Mutating a minibinder against a CRM domain

The target was a CRM domain-containing protein from Pseudomonadota, possibly a single domain of a longer chain. Its site spanned strands, loops and helices, and was rich in lysine and arginine. The starting design was a helical minibinder of 72 residues.

Target sequence: MNPIEKKKLKAQAHPLKPVVMIGQSGLTPAVLKEINVALDAHELIKVKIRAERDERTVISEQICTETQAELVQSVGQVAVIYRKNPKK

Starting binder: SARRRRNVFRLYDELEEILRNAPPEEAPEAFERLVEEIGVPVSEAEDALLEKAYYKGPPGLAALERWRRRAQ

A model of the two together, with the target as the first chain:
């Protein structure tokens, strides 16, 4: 993703609410399925990762690897991820 | 760690309560006391304030700026 596209996605994401929450159980198969459904529906989503900084980094990388989404932005516990749905 | 994770949960939850309930001019000092009490790393405190400043506007930004001045 080039810098111009990333900047546009950050602006689009700014007013969104997190649609997925990751708690103490971490990135479970159920949560991963929920993320995939949300990416298919919205392409650009916020995930709230309720973990400390090092764990947040690992979890966000794992999400992007598992869903083939791109990380757009990370602010505090909020990760913004994007995956284009070619059928939309 | 489990203890560090609990402290970070507490940080974010209590910051949300401060911003909801405290007068804006008192919120920075309330957050400073919270950080000192629970003892989270500076980076976690800054991350929490940055998130609120980015999404909540002036109360979060004021708290971040005041906290940064004290951390220096």
């Amino acid at each position: 993703m080039n810098p111009i596209e990333k900047k546009k996605l950050k602006a689009q994401a700014h007013p969104l609410k997190p649609v997925v929450m990751i708690g103490q159980s971490g990135l479970t198969p159920a949560v991963l399925k929920e993320i995939n459904v949300a990416l298919d529906a919205h392409e650009l989503i916020k995930v709230k990762i309720r973990a400390e900084r090092d764990e947040r980094t690992v979890i966000s990388e794992q999400i992007c690897t598992e869903t083939q989404a791109e990380l757009v932005q990370s602010v505090g516990q909020v990760a913004v991820i994007y995956r284009k749905n070619p059928k939309k | 760690s489990a203890r560090r994770r609990r402290n970070v949960f507490r940080l974010y939850d209590e910051l949300e309560e401060i911003l909801r309930n405290a007068p804006p001019e008192e919120a920075p000092e309330a957050f400073e006391r919270l950080v000192e009490e629970i003892g989270v790393p500076v980076s976690e405190a800054e991350d929490a304030l940055l998130e609120k400043a980015y999404y909540k506007g002036p109360p979060g930004l004021a708290a971040l700026e005041r906290w940064r001045r004290r951390a220096q």

All structures and binding outcomes here were computed predictions, not measurements. Each variant was made from the best design so far, the template, and compared with it. Mutations always refer to the binder, which initially met the target through helices 1 and 3.

The first variant combined V8N, Y12H, S43N and D47Y, and their predicted effect was to weaken binding. In the template, V8, Y12 and S43 lay against target E52, Q77 and R53, respectively, while D47 formed salt bridges with target R53 and R56. The variant had no reliable pose. Losing a negative charge beside those arginines was a plausible cause, though not an isolated one.

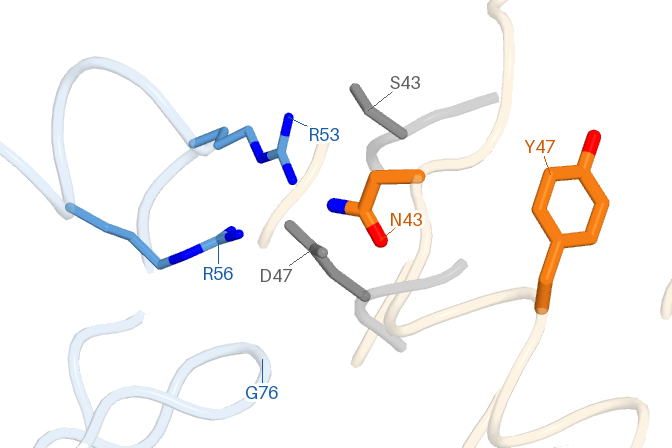
D47Y and S43N overlaid on the template pose near target R53, R56 and G76, with old side chains gray, new ones orange and target residues blue. Each close-up shows one of several predicted models, with close polar atoms joined by dashes; the text goes by what most predictions agree on, which may be fewer bonds.

S1H with E44Y amounted to a predicted downgrade, and the model could not place the binder with confidence. S1 had made no steady contact. E44 had touched target E52 and R53, hydrogen bonded to the R53 backbone and paired with target R56. Tyrosine could not supply that charge, which probably outweighed any relief of repulsion from target E52.

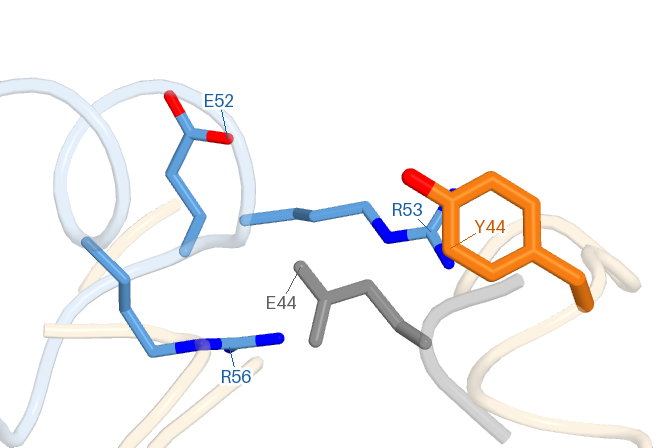
E44Y overlaid on the template pose beside target E52, R53 and R56.

With R5K, V8A, F9L and E51L included, the binder was expected to underperform the template. Its pose was uncertain. R5 had paired with target E55, and V8 and F9 had rested on target E52 and R50. E51 had bridged to target K48, hydrogen bonded to the target Q77 backbone and lain against target V75 and V78. Leucine might suit the valines but offered neither polar interaction.

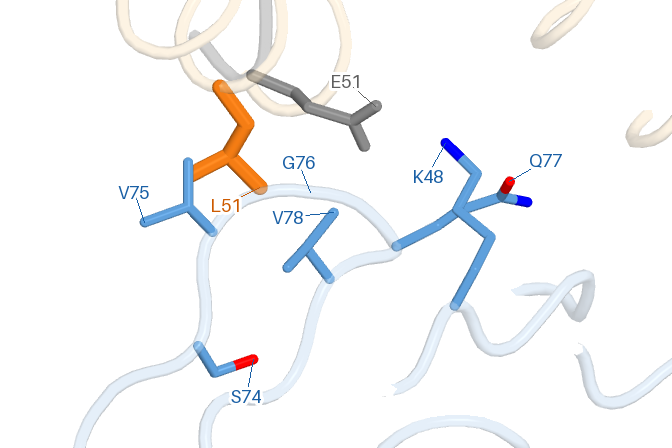
E51L overlaid on the template pose near target K48, V75, Q77 and V78.

For the E44Y and E51Y variant, the prediction was that it bound the target worse. No dependable pose emerged. Both glutamates had faced positive side chains, target R56 and K48, and neutral, bulky rings were probably poor substitutes.

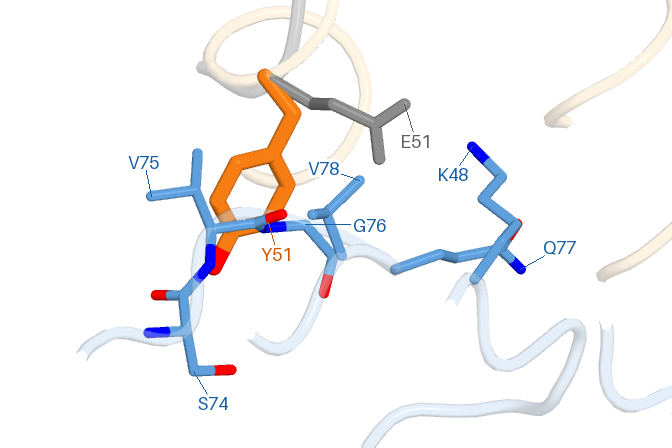
E51Y overlaid on the template pose among target K48, V75, Q77 and V78.

With F9H and E51G, predicted binding went down, and the placement was unresolved. Histidine put a smaller, more polar ring where F9 had met target R50. Glycine removed the side chain that reached target K48, and may also have loosened helix 3.

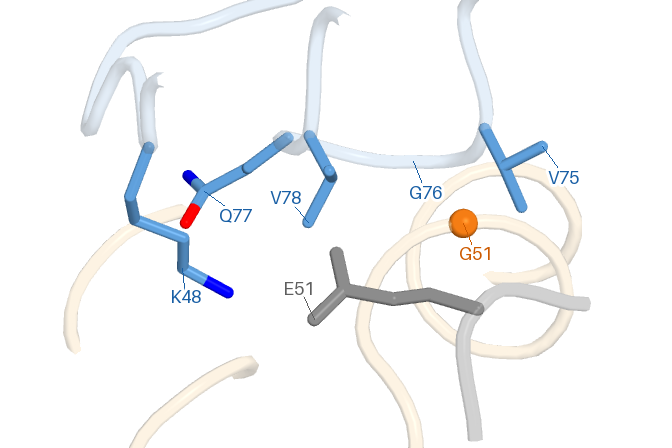
E51G overlaid on the template pose near target K48, V75 and Q77.

What V42P and L50A did to modelled binding was strengthen it. Position 42 made no steady contact before or after, and A50 only grazed target V75, where leucine had packed. Binder Y54 traded its packing and hydrogen bond with target Q73 for the same with target K46, and E51 lost touch with target V78. Proline may have steadied the start of helix 3, but the contacts gave no clear explanation. Both mutations entered the template.

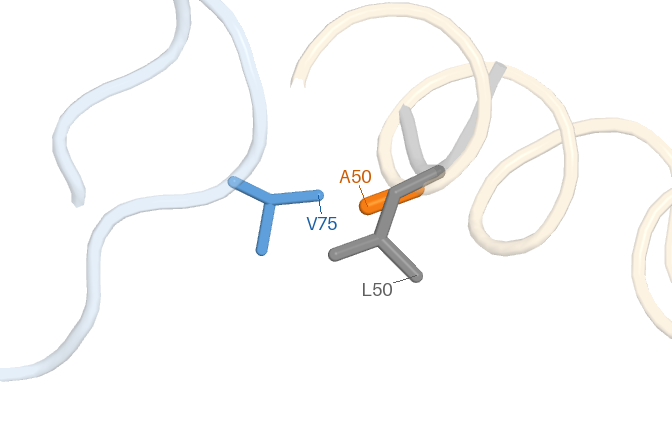
L50A beside target V75.

Taken together, F9T, S43D, E44D and E51Y were a large predicted downgrade. The model found no convincing pose. F9 and S43 had rested on target R50 and R53. Aspartate kept the charge at position 44 but shortened its reach toward target R56, while tyrosine removed the charge facing target K48. Adding an acid at position 43 did not rescue the combination.

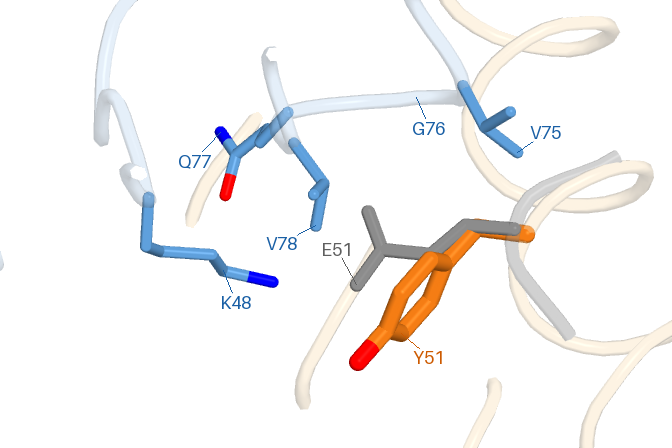
E51Y overlaid on the template pose near target K48, V75 and V78.

Carrying V8I and A50L, the binder was expected to track the template closely. I8 lay against target E52 as valine had, and L50, like alanine, only brushed target V75. Binder Y54 swung its hydrogen bond from target K46 back to Q73, and D13 paired with target R50. This suggested that the small side chain at position 50 was not essential. The template stayed unchanged.

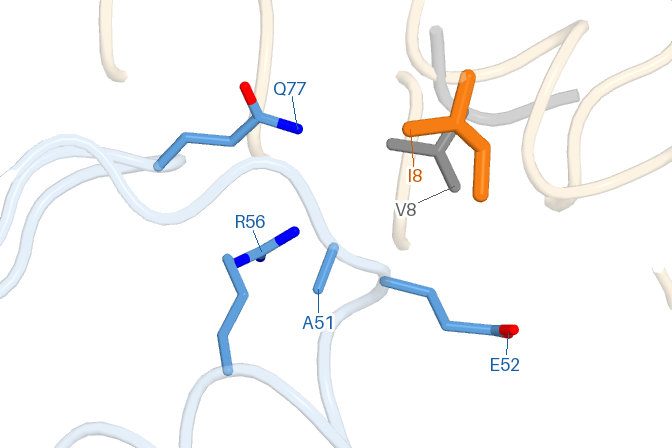
V8I near target A51, E52, R56 and Q77.

The variant with R4H, Y12S, E44W and Y55Q was predicted to bind far worse and had no trustworthy pose. R4 had paired with target E52, Y12 had rested on target Q77, and Y55 had lightly touched target P18, K46 and V78. Tryptophan at position 44 could not pair with target R56, so lost charges on both helices may have contributed.

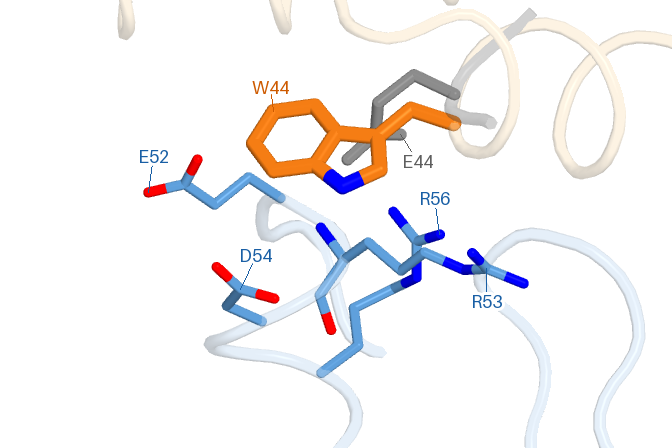
E44W overlaid on the template pose beside target E52, R53, D54 and R56.

With E51T and Y54H, predicted binding fell sharply, leaving the pose undetermined. Threonine was too short and uncharged to replace the salt bridge to target K48. Y54 had lain against target H14, K46 and V75 and hydrogen bonded to K46, a span that histidine probably could not cover.

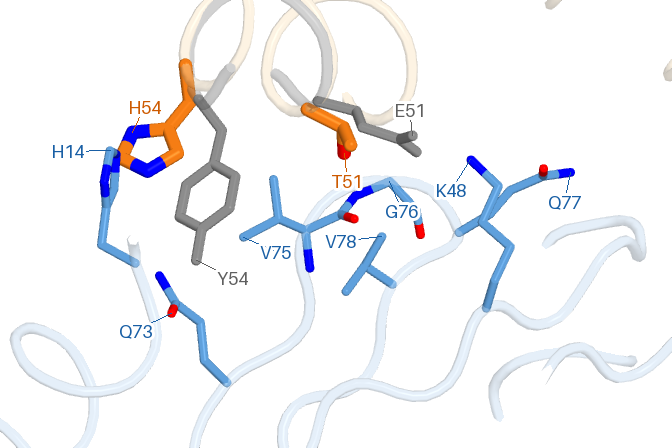
Y54H and E51T overlaid on the template pose near target H14, K48, Q73 and V75.

F9Y and Y55F left modelled binding about as it was. Y9 kept the contact with target R50, added a hydrogen bond to its backbone and reached target Q24. F55 settled against target K46 and V78, which tyrosine had only skimmed. These aromatic swaps added contacts without a clear benefit, and neither was kept.

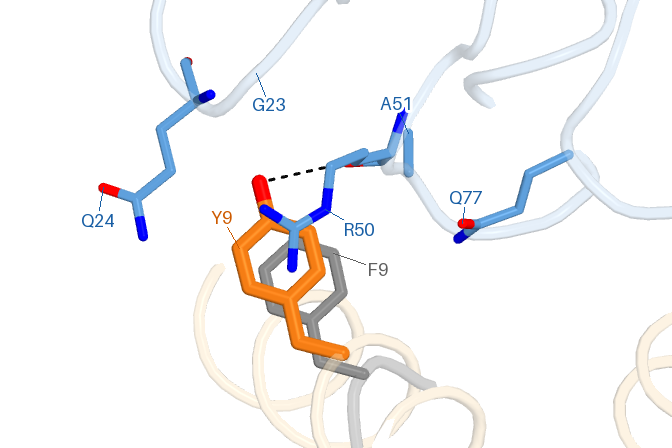
F9Y near target G23, Q24, R50 and A51.

V8T with K56Q counted as a predicted upgrade. Valine had lain against target E52, whereas T8 packed on target A51 and hydrogen bonded to target Q77. Binder R5 and F9 gained contacts with target Q24 and G23, while S43 and E44 stopped packing against target R53. A hydroxyl plausibly suited this polar patch. Position 56 made no steady contact either way, though shedding a positive charge might also have helped near a basic surface. Both mutations were carried forward.

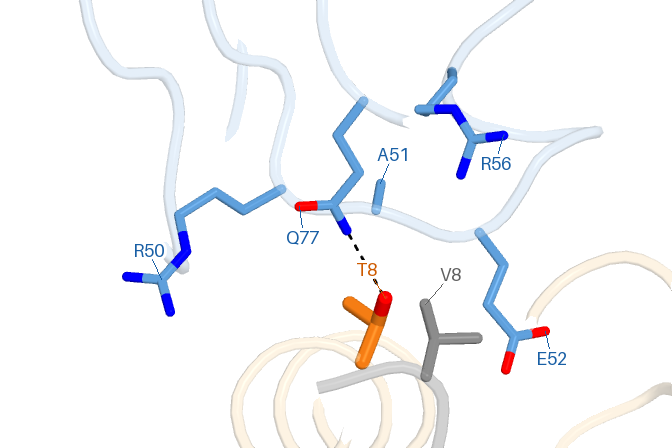
V8T beside target A51, E52 and Q77.

With R5Y, Y12H, V40R and P41N in place, the binder was expected to fall far short of the template. It could not be placed reliably. R5 had paired with target E55 and hydrogen bonded to the target Q24 backbone, and tyrosine lacked its charge. Histidine offered less surface to target Q77, while V40 and P41 had merely skirted target E52, so their share was unclear.

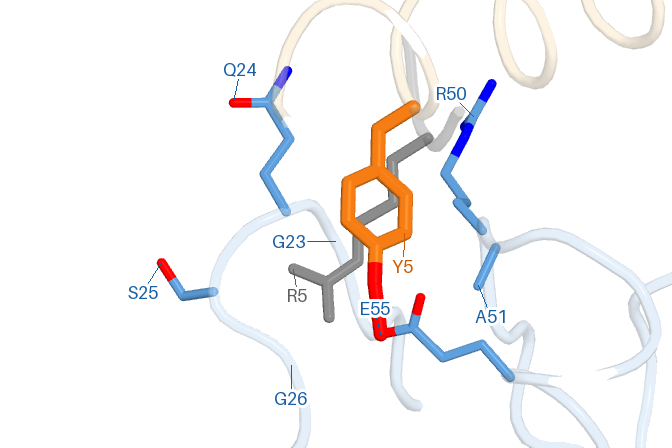
R5Y near target Q24, R50 and E55.

The A30L and L49Y variant was predicted to bind about the same. Neither position held a steady target contact before or after. Binder E16 gained a salt bridge to target R50, T8 moved from target A51 to E52, and R5 let go of target Q24. These shifts may have cancelled out, and the template was retained.

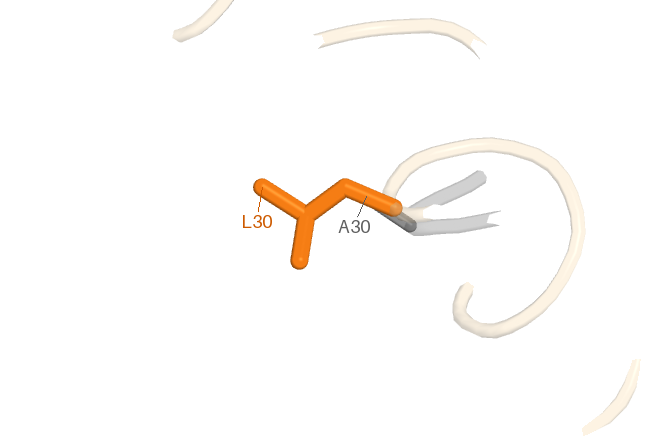
A30L with the old binder overlaid on the new pose and no target residue close enough to draw.

With T8I and Y54H, predicted binding dropped steeply. I8 rested on target E52 without threonine's hydrogen bond to target Q77. H54 kept the backbone hydrogen bond to target H14 and the packing on H14 and V75, but lost target K46. Helix 1 also lost contacts with target G23 and Q24. Isoleucine had earlier been tolerated in place of valine, which cast suspicion on Y54H, although losing threonine could have mattered too.

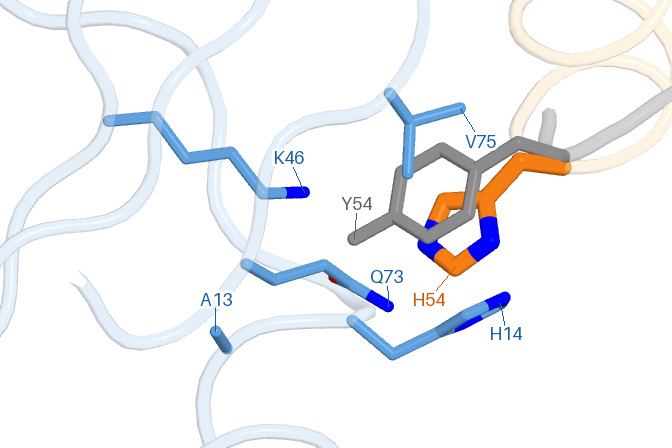
Y54H near target H14, K46, Q73 and V75.

What R4S, R5E, R6E and Y12W did to modelled binding was weaken it greatly. No confident placement resulted. R4 had paired with target E52 and D54, R5 with target E55, and R6 had brushed target Q24. Replacing these arginines probably turned attraction to that acidic stretch into repulsion, obscuring any effect of W12 near target Q77.

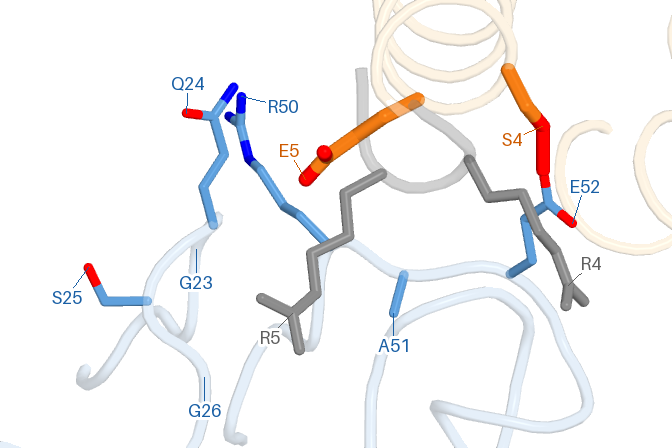
R5E and R4S near target Q24, R50 and E52.

Y12W, K52F, P59E and L61E together made a predicted upgrade. W12 extended tyrosine's contact with target Q77 to target G76, where the absence of a side chain plausibly left room for a broad ring. Binder E16 gained packing and a salt bridge with target K48, while R4 released target E52 and R5 lost its hydrogen bond to target Q24. The other mutated positions made no steady contact but made the binder more negative, so tryptophan could not take sole credit. All four joined the template.

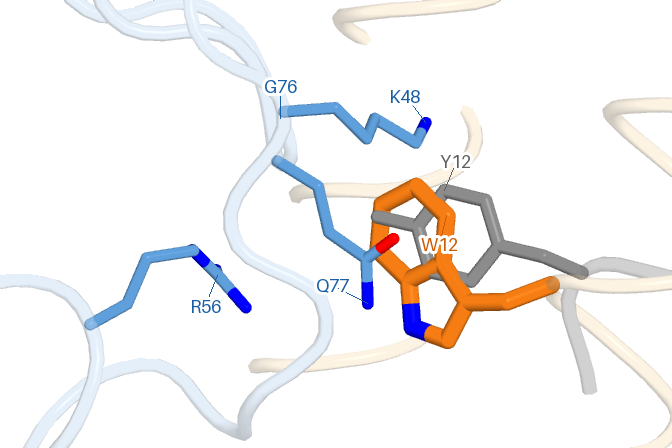
Y12W near target K48, R56, G76 and Q77.

Given R5M, E16M, E46Q and E51Q, the binder was expected to trail the template badly, and its pose was unsettled. R5 had only grazed target E52, but E16 had paired with target K48 and R50, E46 with target R53, and E51 with target K48. Glutamine preserved size and hydrogen bonding capacity, so the result pointed toward charge as the missing property.

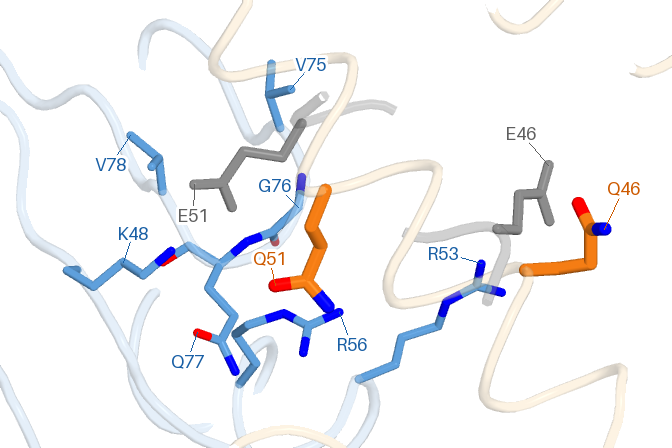
E51Q and E46Q overlaid on the template pose near target K48, R53 and R56.

The variant with R5Y, S43E, E44N and D47Q was predicted to bind far worse, with no credible pose. The amides removed the charges with which E44 and D47 had held target R56 and, for D47, target R53. A glutamate at position 43, where serine had touched target R53, did not compensate, suggesting that the placement of charge mattered.

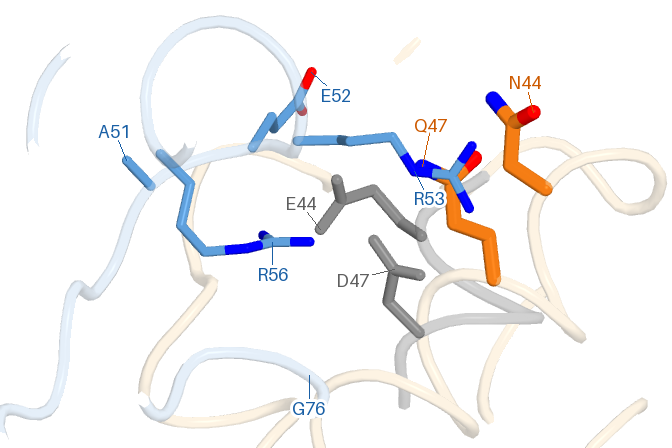
E44N and D47Q overlaid on the template pose near target E52, R53 and R56.

The best design carried V8T, Y12W, V42P, L50A, K52F, K56Q, P59E and L61E. It was predicted to bind far better than the starting design, with a confidently modelled interface.

Final binder: SARRRRNTFRLWDELEEILRNAPPEEAPEAFERLVEEIGVPPSEAEDALAEFAYYQGPEGEAALERWRRRAQ

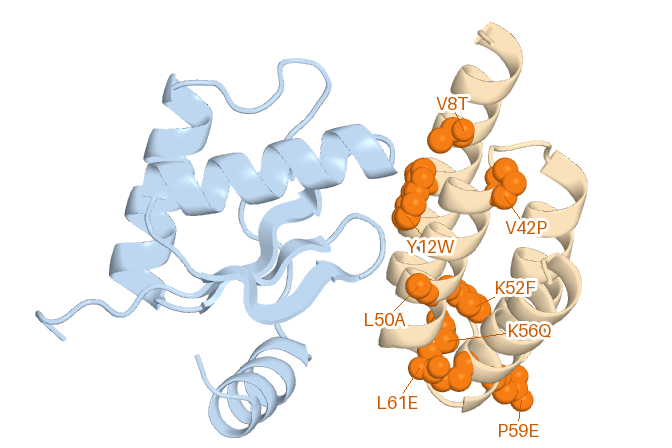
The final complex, with the target pale blue, the binder pale orange and side chains that differ from the start as orange spheres.

The predictions favored acidic side chains facing the target's basic ones: binder E16 and E51 at target K48, E16 also at target R50, E46 and D47 at target R53, and E44 and D47 at target R56. They also favored tyrosine at binder position 54, spanning target H14, K46 and V75, tryptophan at 12 over target G76 and Q77, and a small polar threonine at 8, which ended beside target E52. Aromatic swaps at 9 and 55 were tolerated. The changes to avoid were neutralizing the interface acids, shortening Y54 and replacing the early arginines, although each was tested only alongside other mutations.